Q: The target is the putative host cell surface-exposed lipoprotein Ltp-like HTH region domain-containing protein from Corynebacterium, possibly a single domain of it.

Target sequence: MSQARLYRQLTSDVGEGFTEEAAQYAIENVNADWNANALVKARNYQERQAMSVDRIYRQLTSEHSEGFTPEQAQYAIDNL

Starting minibinder: SSLLRRLRRNRKLRRLVRRLRRARKSGGNGKSEAASLLQSAIELREESRNNPSQTEDIAAFIAMVAAFLKEEQ

Predicted starting complex, target first:
Amino acid sequence: MSQARLYRQLTSDVGEGFTEEAAQYAIENVNADWNANALVKARNYQERQAMSVDRIYRQLTSEHSEGFTPEQAQYAIDNL
Amino acid sequence: SSLLRRLRRNRKLRRLVRRLRRARKSGGNGKSEAASLLQSAIELREESRNNPSQTEDIAAFIAMVAAFLKEEQ
Repeated sequence: MSQARLYRQLTSDVGEGFTEEAAQYAIENVNADWNANALVKARNYQERQAMSVDRIYRQLTSEHSEGFTPEQAQYAIDNL
Repeated sequence: SSLLRRLRRNRKLRRLVRRLRRARKSGGNGKSEAASLLQSAIELREESRNNPSQTEDIAAFIAMVAAFLKEEQ
């Protein structure tokens, strides 16, 4: 899960969704390893769906899919 | 919520998720319970440090507890 997707999950309207201020605080303080998260996704795409590196990069960076930053996606590609 | 439902499927997190839901409903002592949950989740993340998929889920739970604490002030 990318930072962008986690933020969206925290703020989603499920009756008692968190405020944007609380979600931003949580993101800033979770100390998540976003590079490691991107690498897990990249390896799954490669191993389970036989995706090419170029296709994996697009899946990782798409806001409609994983939503990782270019830097995080490049880290994942470099460590497959 | 969709995030809470996904995290409840993680066996290591299921009881912690239930505790967080209860703390959010109780009001008056939710802050102290959330602080305890945060510590339990941090310890669980350390125990799971060699499993990136598990640490991903636990980090998402930590973020949820931190958001709750922020709203409780």

A: All structures and binding outcomes here are computed by a model, and none is measured.

Q: The first round changes the binder from L to D at position 3 and A to G at position 63. What happens?

A: Computed binding goes down sharply, and the model cannot place the binder reliably. In the starting design, L3 in helix 1 rests against target Q9, and A63 in helix 4 against target V30. Both changes remove nonpolar surface, and glycine can loosen a helix, so either could be responsible.

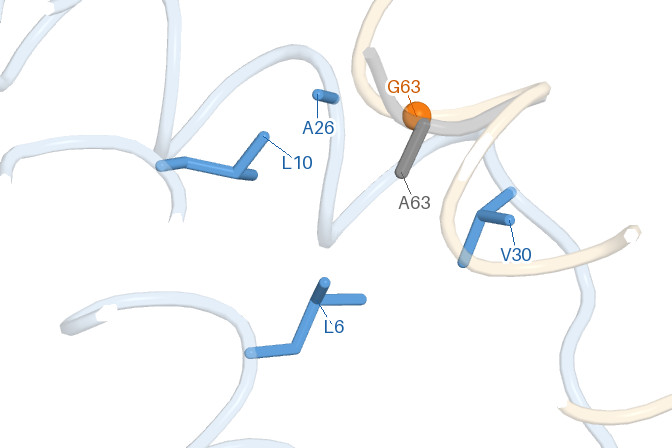
A to G at binder position 63, overlaid on the earlier pose near target L6, L10, A26 and V30, with the old side chain gray, the new one orange and target residues blue. The close-ups each come from a single predicted structure, whose polar contacts are dashed; some don't hold up in repeat predictions, and the text doesn't count them.

Q: What about A to D at position 60 with K to A at position 70, both in helix 4?

A: Predicted affinity is higher, and both changes enter the working design. A60 only grazed target L6, whereas D60 lies against target M1. A70 gives up the lysine's salt bridge to target E21 but still meets A22 and Y25, and binder E71 gains packing against target T19. This round alone cannot divide the credit.

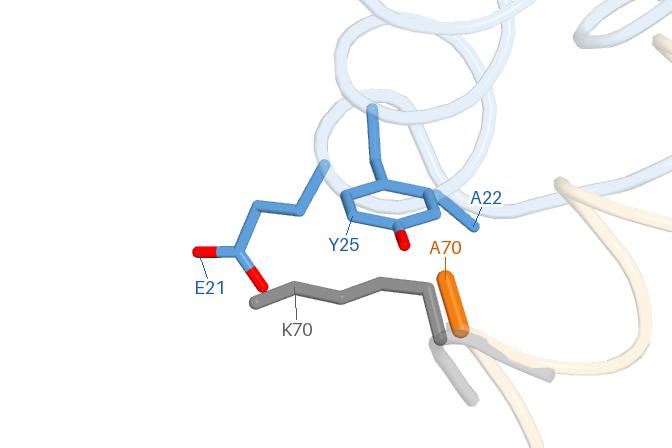
K to A at binder position 70, beside target E21, A22 and Y25.

Q: And E to N at position 71, near the end of that helix?

A: The variant is far less likely to bind, by the model, and has no dependable pose. E71 lies against target F18 and T19 and hydrogen-bonds to the T19 backbone. Asparagine is shorter and uncharged, so it may be unable to hold that loop.

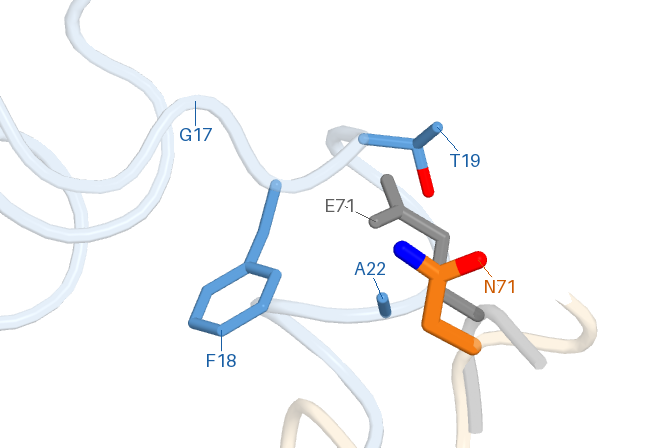
E to N at binder position 71, with target G17, F18, T19 and A22.

Q: How does L to N at position 3 fare?

A: The modelled interface deteriorates badly, leaving the binder's placement uncertain. L3 touches target Q9, and its backbone hydrogen-bonds to target E16. Asparagine has the same backbone groups, which suggests that the leucine's nonpolar bulk or its preference for helices is what matters.

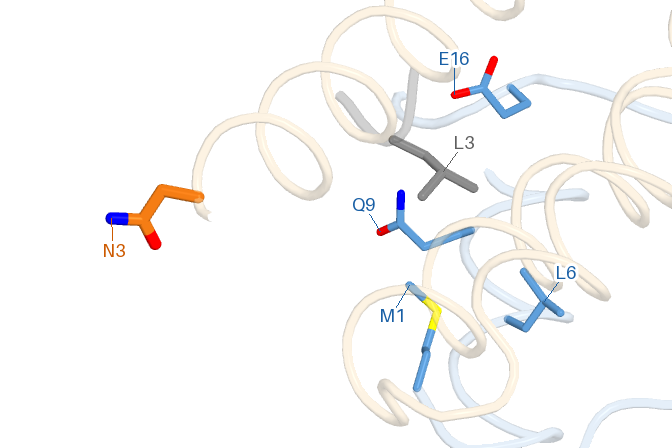
L to N at binder position 3, overlaid on the earlier pose near target M1, L6, Q9 and E16.

Q: Suppose the lysine returns, with A to K at position 70?

A: Predicted affinity is much lower, and no trustworthy pose emerges. With D60 present, then, alanine is clearly favored, although lysine formed a salt bridge in the starting design. A compact side chain may settle more easily against target A22 and Y25.

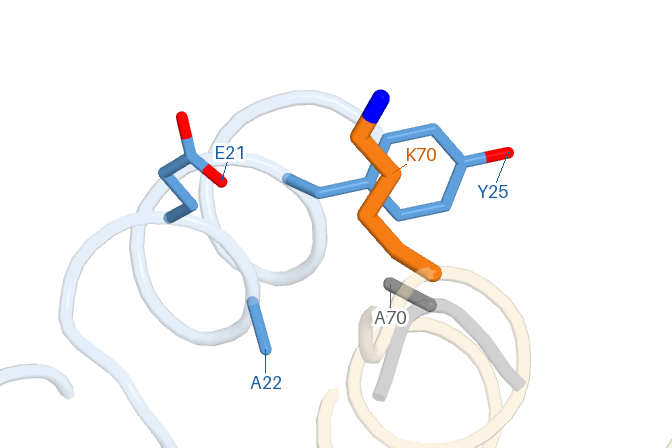
A to K at binder position 70, beside target E21, A22 and Y25.

Q: What does R to H at position 24, in helix 2, do?

A: Computed binding goes down steeply, with no settled arrangement of the chains. R24 forms a salt bridge with target E16, hydrogen-bonds to its backbone and leans on target F18. Histidine is shorter and mostly neutral, so it probably lacks both the reach and the charge.

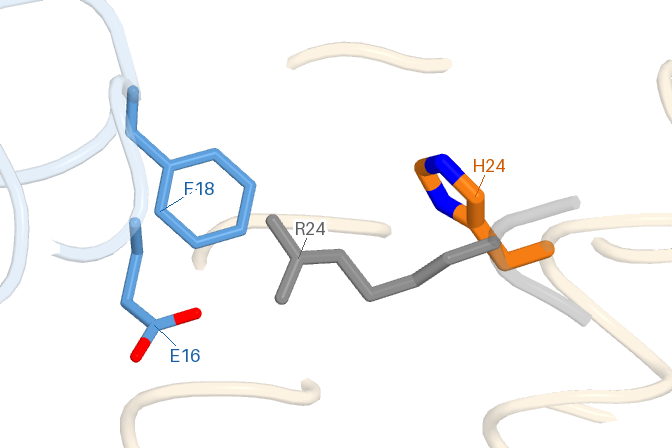
R to H at binder position 24, with target E16 and F18.

Q: Next come L to M at position 3 and A to M at position 67. What is the result?

A: By the model, this pair is much less likely to bind, and its pose is unreliable. Binder A67 sits against target F18 and A22, where methionine may be too large. The leucine beside target Q9 is also replaced, however, so neither change can be singled out.

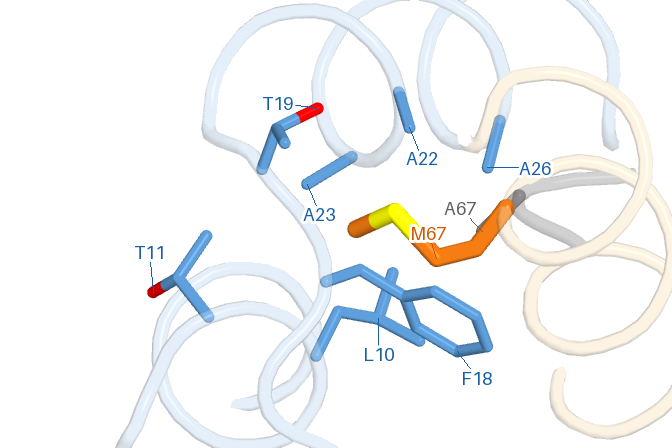
A to M at binder position 67, overlaid on the earlier pose near target L10, F18, A22 and A26.

Q: What about E to S at position 71?

A: The modelled interface deteriorates greatly. S71 still touches target F18, but the packing and hydrogen bond with T19 disappear, and binder A67 loses contact with target A22. As with asparagine, the likely lesson is that a short, neutral side chain cannot replace glutamate here.

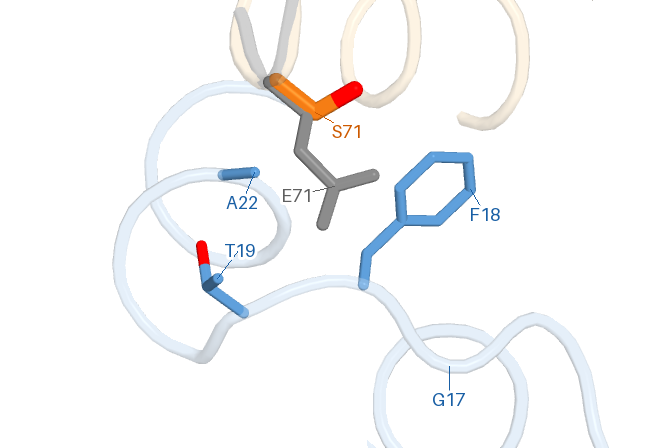
E to S at binder position 71, with target G17, F18, T19 and A22.

Q: And A to P at position 63?

A: Predicted affinity is far lower, and the model finds no convincing placement. A63 nestles against target L6 and V30. Proline lacks the backbone hydrogen that a helix needs, so it probably distorts helix 4 just where it meets the target.

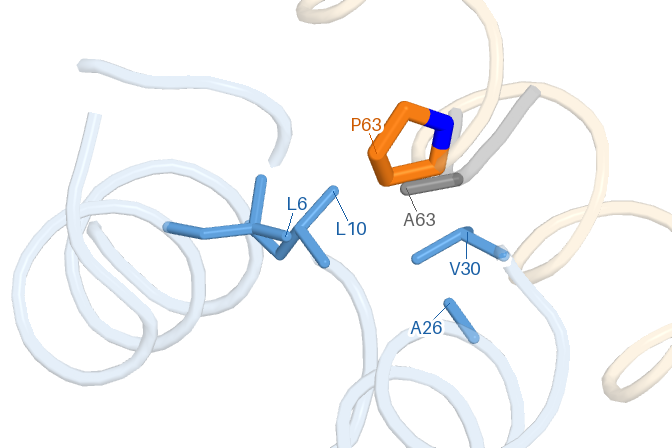
A to P at binder position 63, among target L6, L10, A26 and V30.

Q: How does P to L at position 52, at the start of helix 4, turn out?

A: Computed binding goes down a long way. Leucine makes fuller contact with target V40 than proline did, but at the helix's other end, E71 loses its packing and hydrogen bond with target T19. Proline often suits a helix's first turn, so replacing it may shift the whole helix.

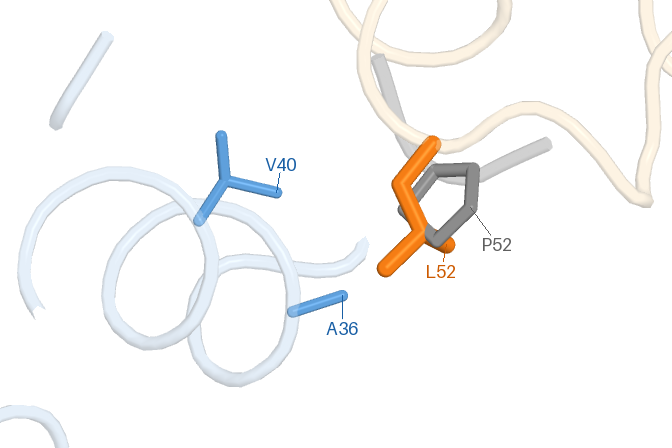
P to L at binder position 52, near target A36 and V40.

Q: What follows from L to Y at position 3 with L to N at position 4?

A: The design becomes far less likely to bind, by the model, with no clear pose. Both leucines hydrogen-bond to target E16 through their backbones, and L3 also touches Q9. The new pair may unsettle the start of helix 1, though their separate effects are unknown.

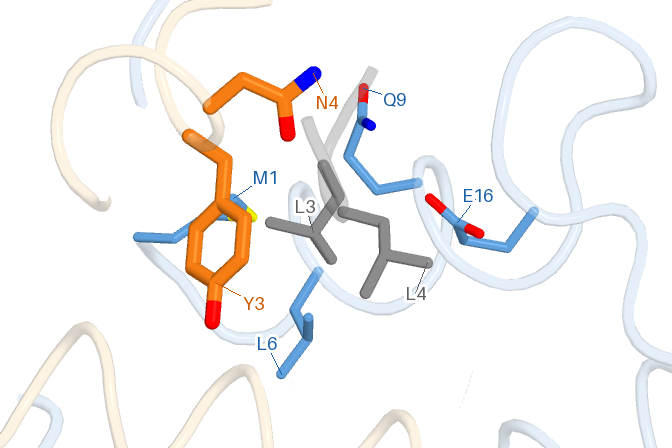
L to Y at binder position 3 and L to N at position 4, overlaid on the earlier pose near target M1, L6, Q9 and E16.

Q: And L to P at position 4 with S to D at position 53?

A: The modelled interface deteriorates severely, and the binder's position is in doubt. Proline cannot donate a backbone hydrogen bond, so it would plausibly break the link from position 4 to target E16. S53 only brushes target V40, but a cost from aspartate cannot be excluded.

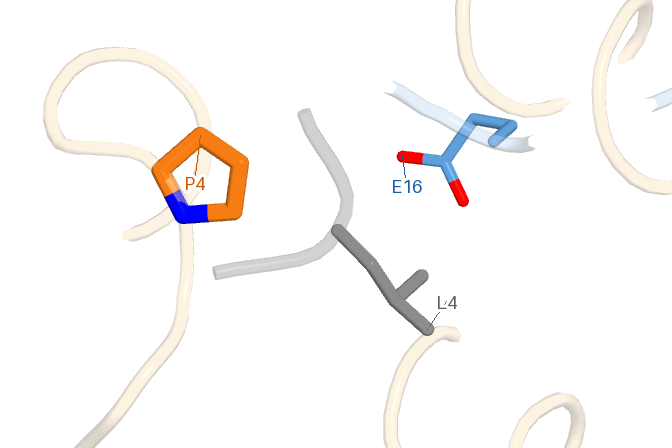
L to P at binder position 4, overlaid on the earlier pose beside target E16.

Q: What happens with A to L at position 66, in helix 4?

A: Computed binding goes up greatly, and L66 joins the working design. Alanine touched target Y25 and A26, while leucine keeps those contacts and extends to N29 and V30. It appears to fill a largely nonpolar space along the target's helix that alanine left open.

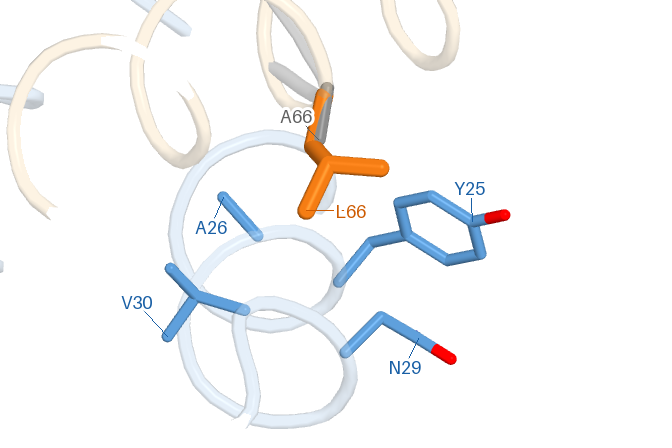
A to L at binder position 66, against target Y25, A26, N29 and V30.

Q: How about S to E at position 53?

A: Predicted affinity is about the same, so serine stays. The longer glutamate rests against target V40, which serine hardly reached, but extra contact at this edge seems to count for little.

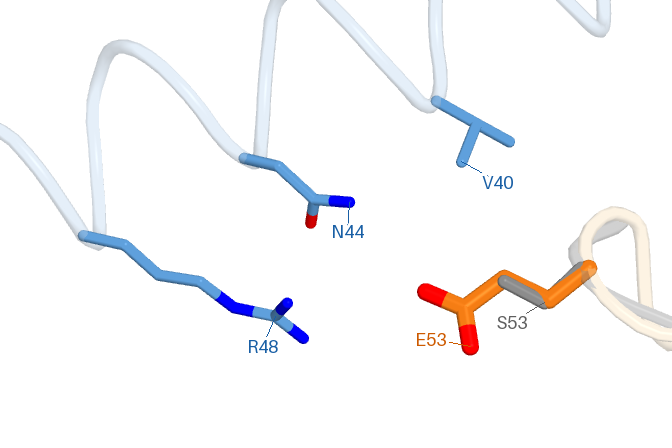
S to E at binder position 53, near target V40, N44 and R48.

Q: And L to W at position 3?

A: Computed binding holds roughly level, and the working design keeps leucine. L3 now meets target M1, Q9 and E16. Tryptophan retains these neighbors, still hydrogen-bonds to E16 and adds L6, which binder D60 also touches in this variant. The site evidently has room for a large, mostly nonpolar ring but gains little from it.

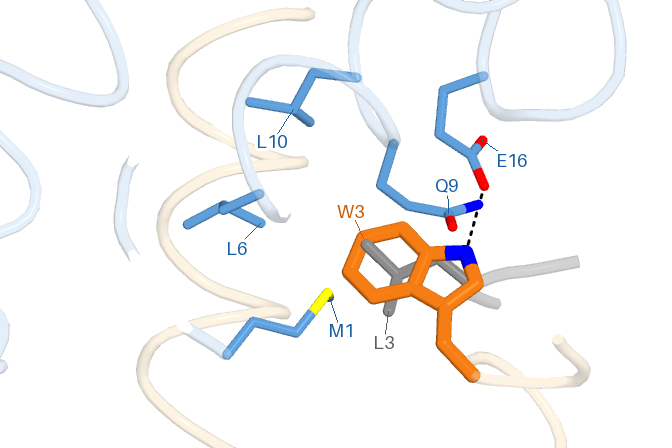
L to W at binder position 3, among target M1, L6, Q9, L10 and E16.

Q: What does A to E at position 35, in helix 3, do?

A: The modelled interface is essentially as good as before, and the change is not kept. Neither side chain has a lasting contact with the target. Binder E71 loses its packing against target T19, with no evident cost.

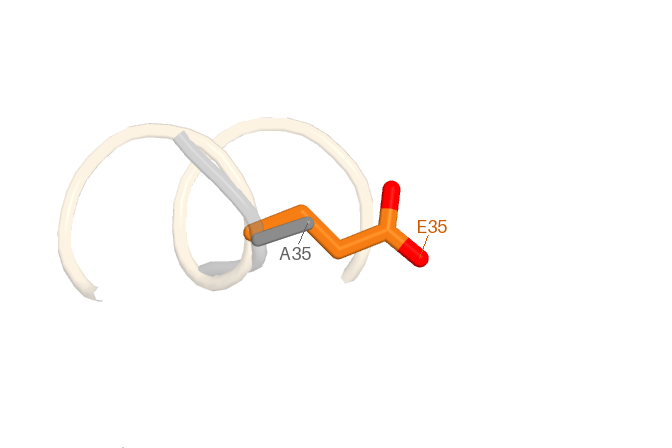
A to E at binder position 35, with no target residue close enough to draw.

Q: What about E to S at position 56 with I to Y at position 62, both in helix 4?

A: Predicted affinity is lower, so neither is adopted. S56 keeps the hydrogen bond to the target M1 backbone but loses contact with N37, while Y62 touches target V30 as isoleucine did.

Elsewhere, binder R24 loses its salt bridge to target E16, and the packing of L3 against Q9 and E71 against T19 is lost. Binder R21 pairs with E16 and D60 meets target L6, but binder R6 comes near the like charge of target R5. The binder seems to sit differently, and either change could be the cause.

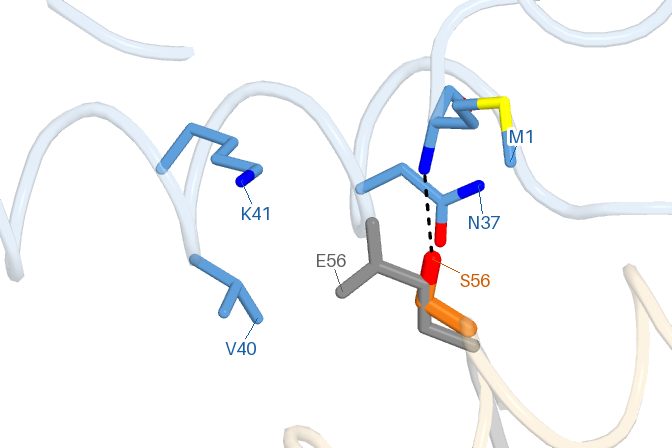
E to S at binder position 56, near target M1, N37, V40 and K41.

Q: And E to R at position 43, in helix 3?

A: The variant is about as likely to bind, by the model, and glutamate stays. Neither residue keeps in contact with the target, which probably explains why reversing the charge matters so little.

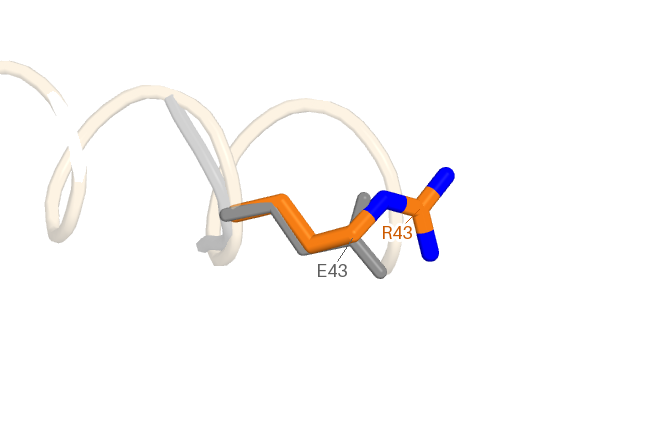
E to R at binder position 43, with no target residue close enough to draw.

Q: Which design is best overall?

A: It is the working design with A to D at position 60, A to L at position 66 and K to A at position 70. Its predicted affinity is much higher than the starting design's, and the model is confident in its interface.

Final sequence: SSLLRRLRRNRKLRRLVRRLRRARKSGGNGKSEAASLLQSAIELREESRNNPSQTEDIADFIAMVLAFLAEEQ

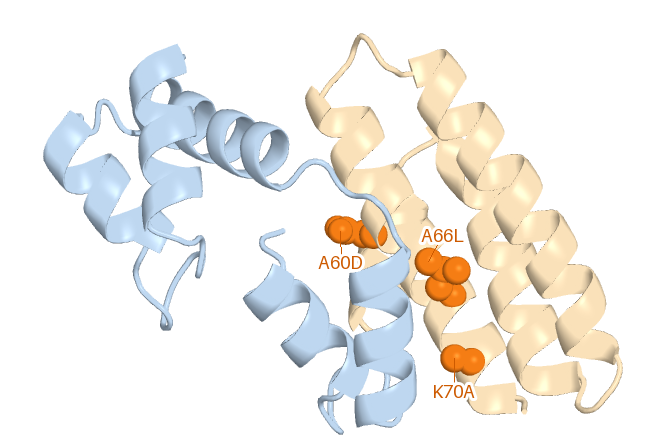
The final complex, with the target pale blue, the binder pale orange and the side chains that differ from the start as orange spheres.

Q: What does this target want from a binder?

A: The predictions favor a largely nonpolar face on helix 4. Binder L66 spans target Y25, A26, N29 and V30, with small alanines nearby at 63, 67 and 70. Binder I62 touches target V30, while M64 and F68 meet target F18, although these three are never varied alone.

Long, charged side chains are favored at the target's E16 to T19 loop, with binder R24 reaching E16 and E71 reaching the T19 backbone. Position 3 suits a bulky nonpolar residue, with leucine and tryptophan about equal. Binder E56 and D60 meet target M1, R45 hydrogen-bonds to the V30 backbone and S2 to Q9, but their individual worth is untested.

The predictions argue against shorter, neutral replacements at 24 and 71, asparagine at 3, proline at 63, lysine at 70 alongside D60, and leucine in place of P52. Positions 35, 43 and 53 tolerate the single changes tried. Added contact does not always raise computed binding, and the clearest gain comes from filling the space at position 66.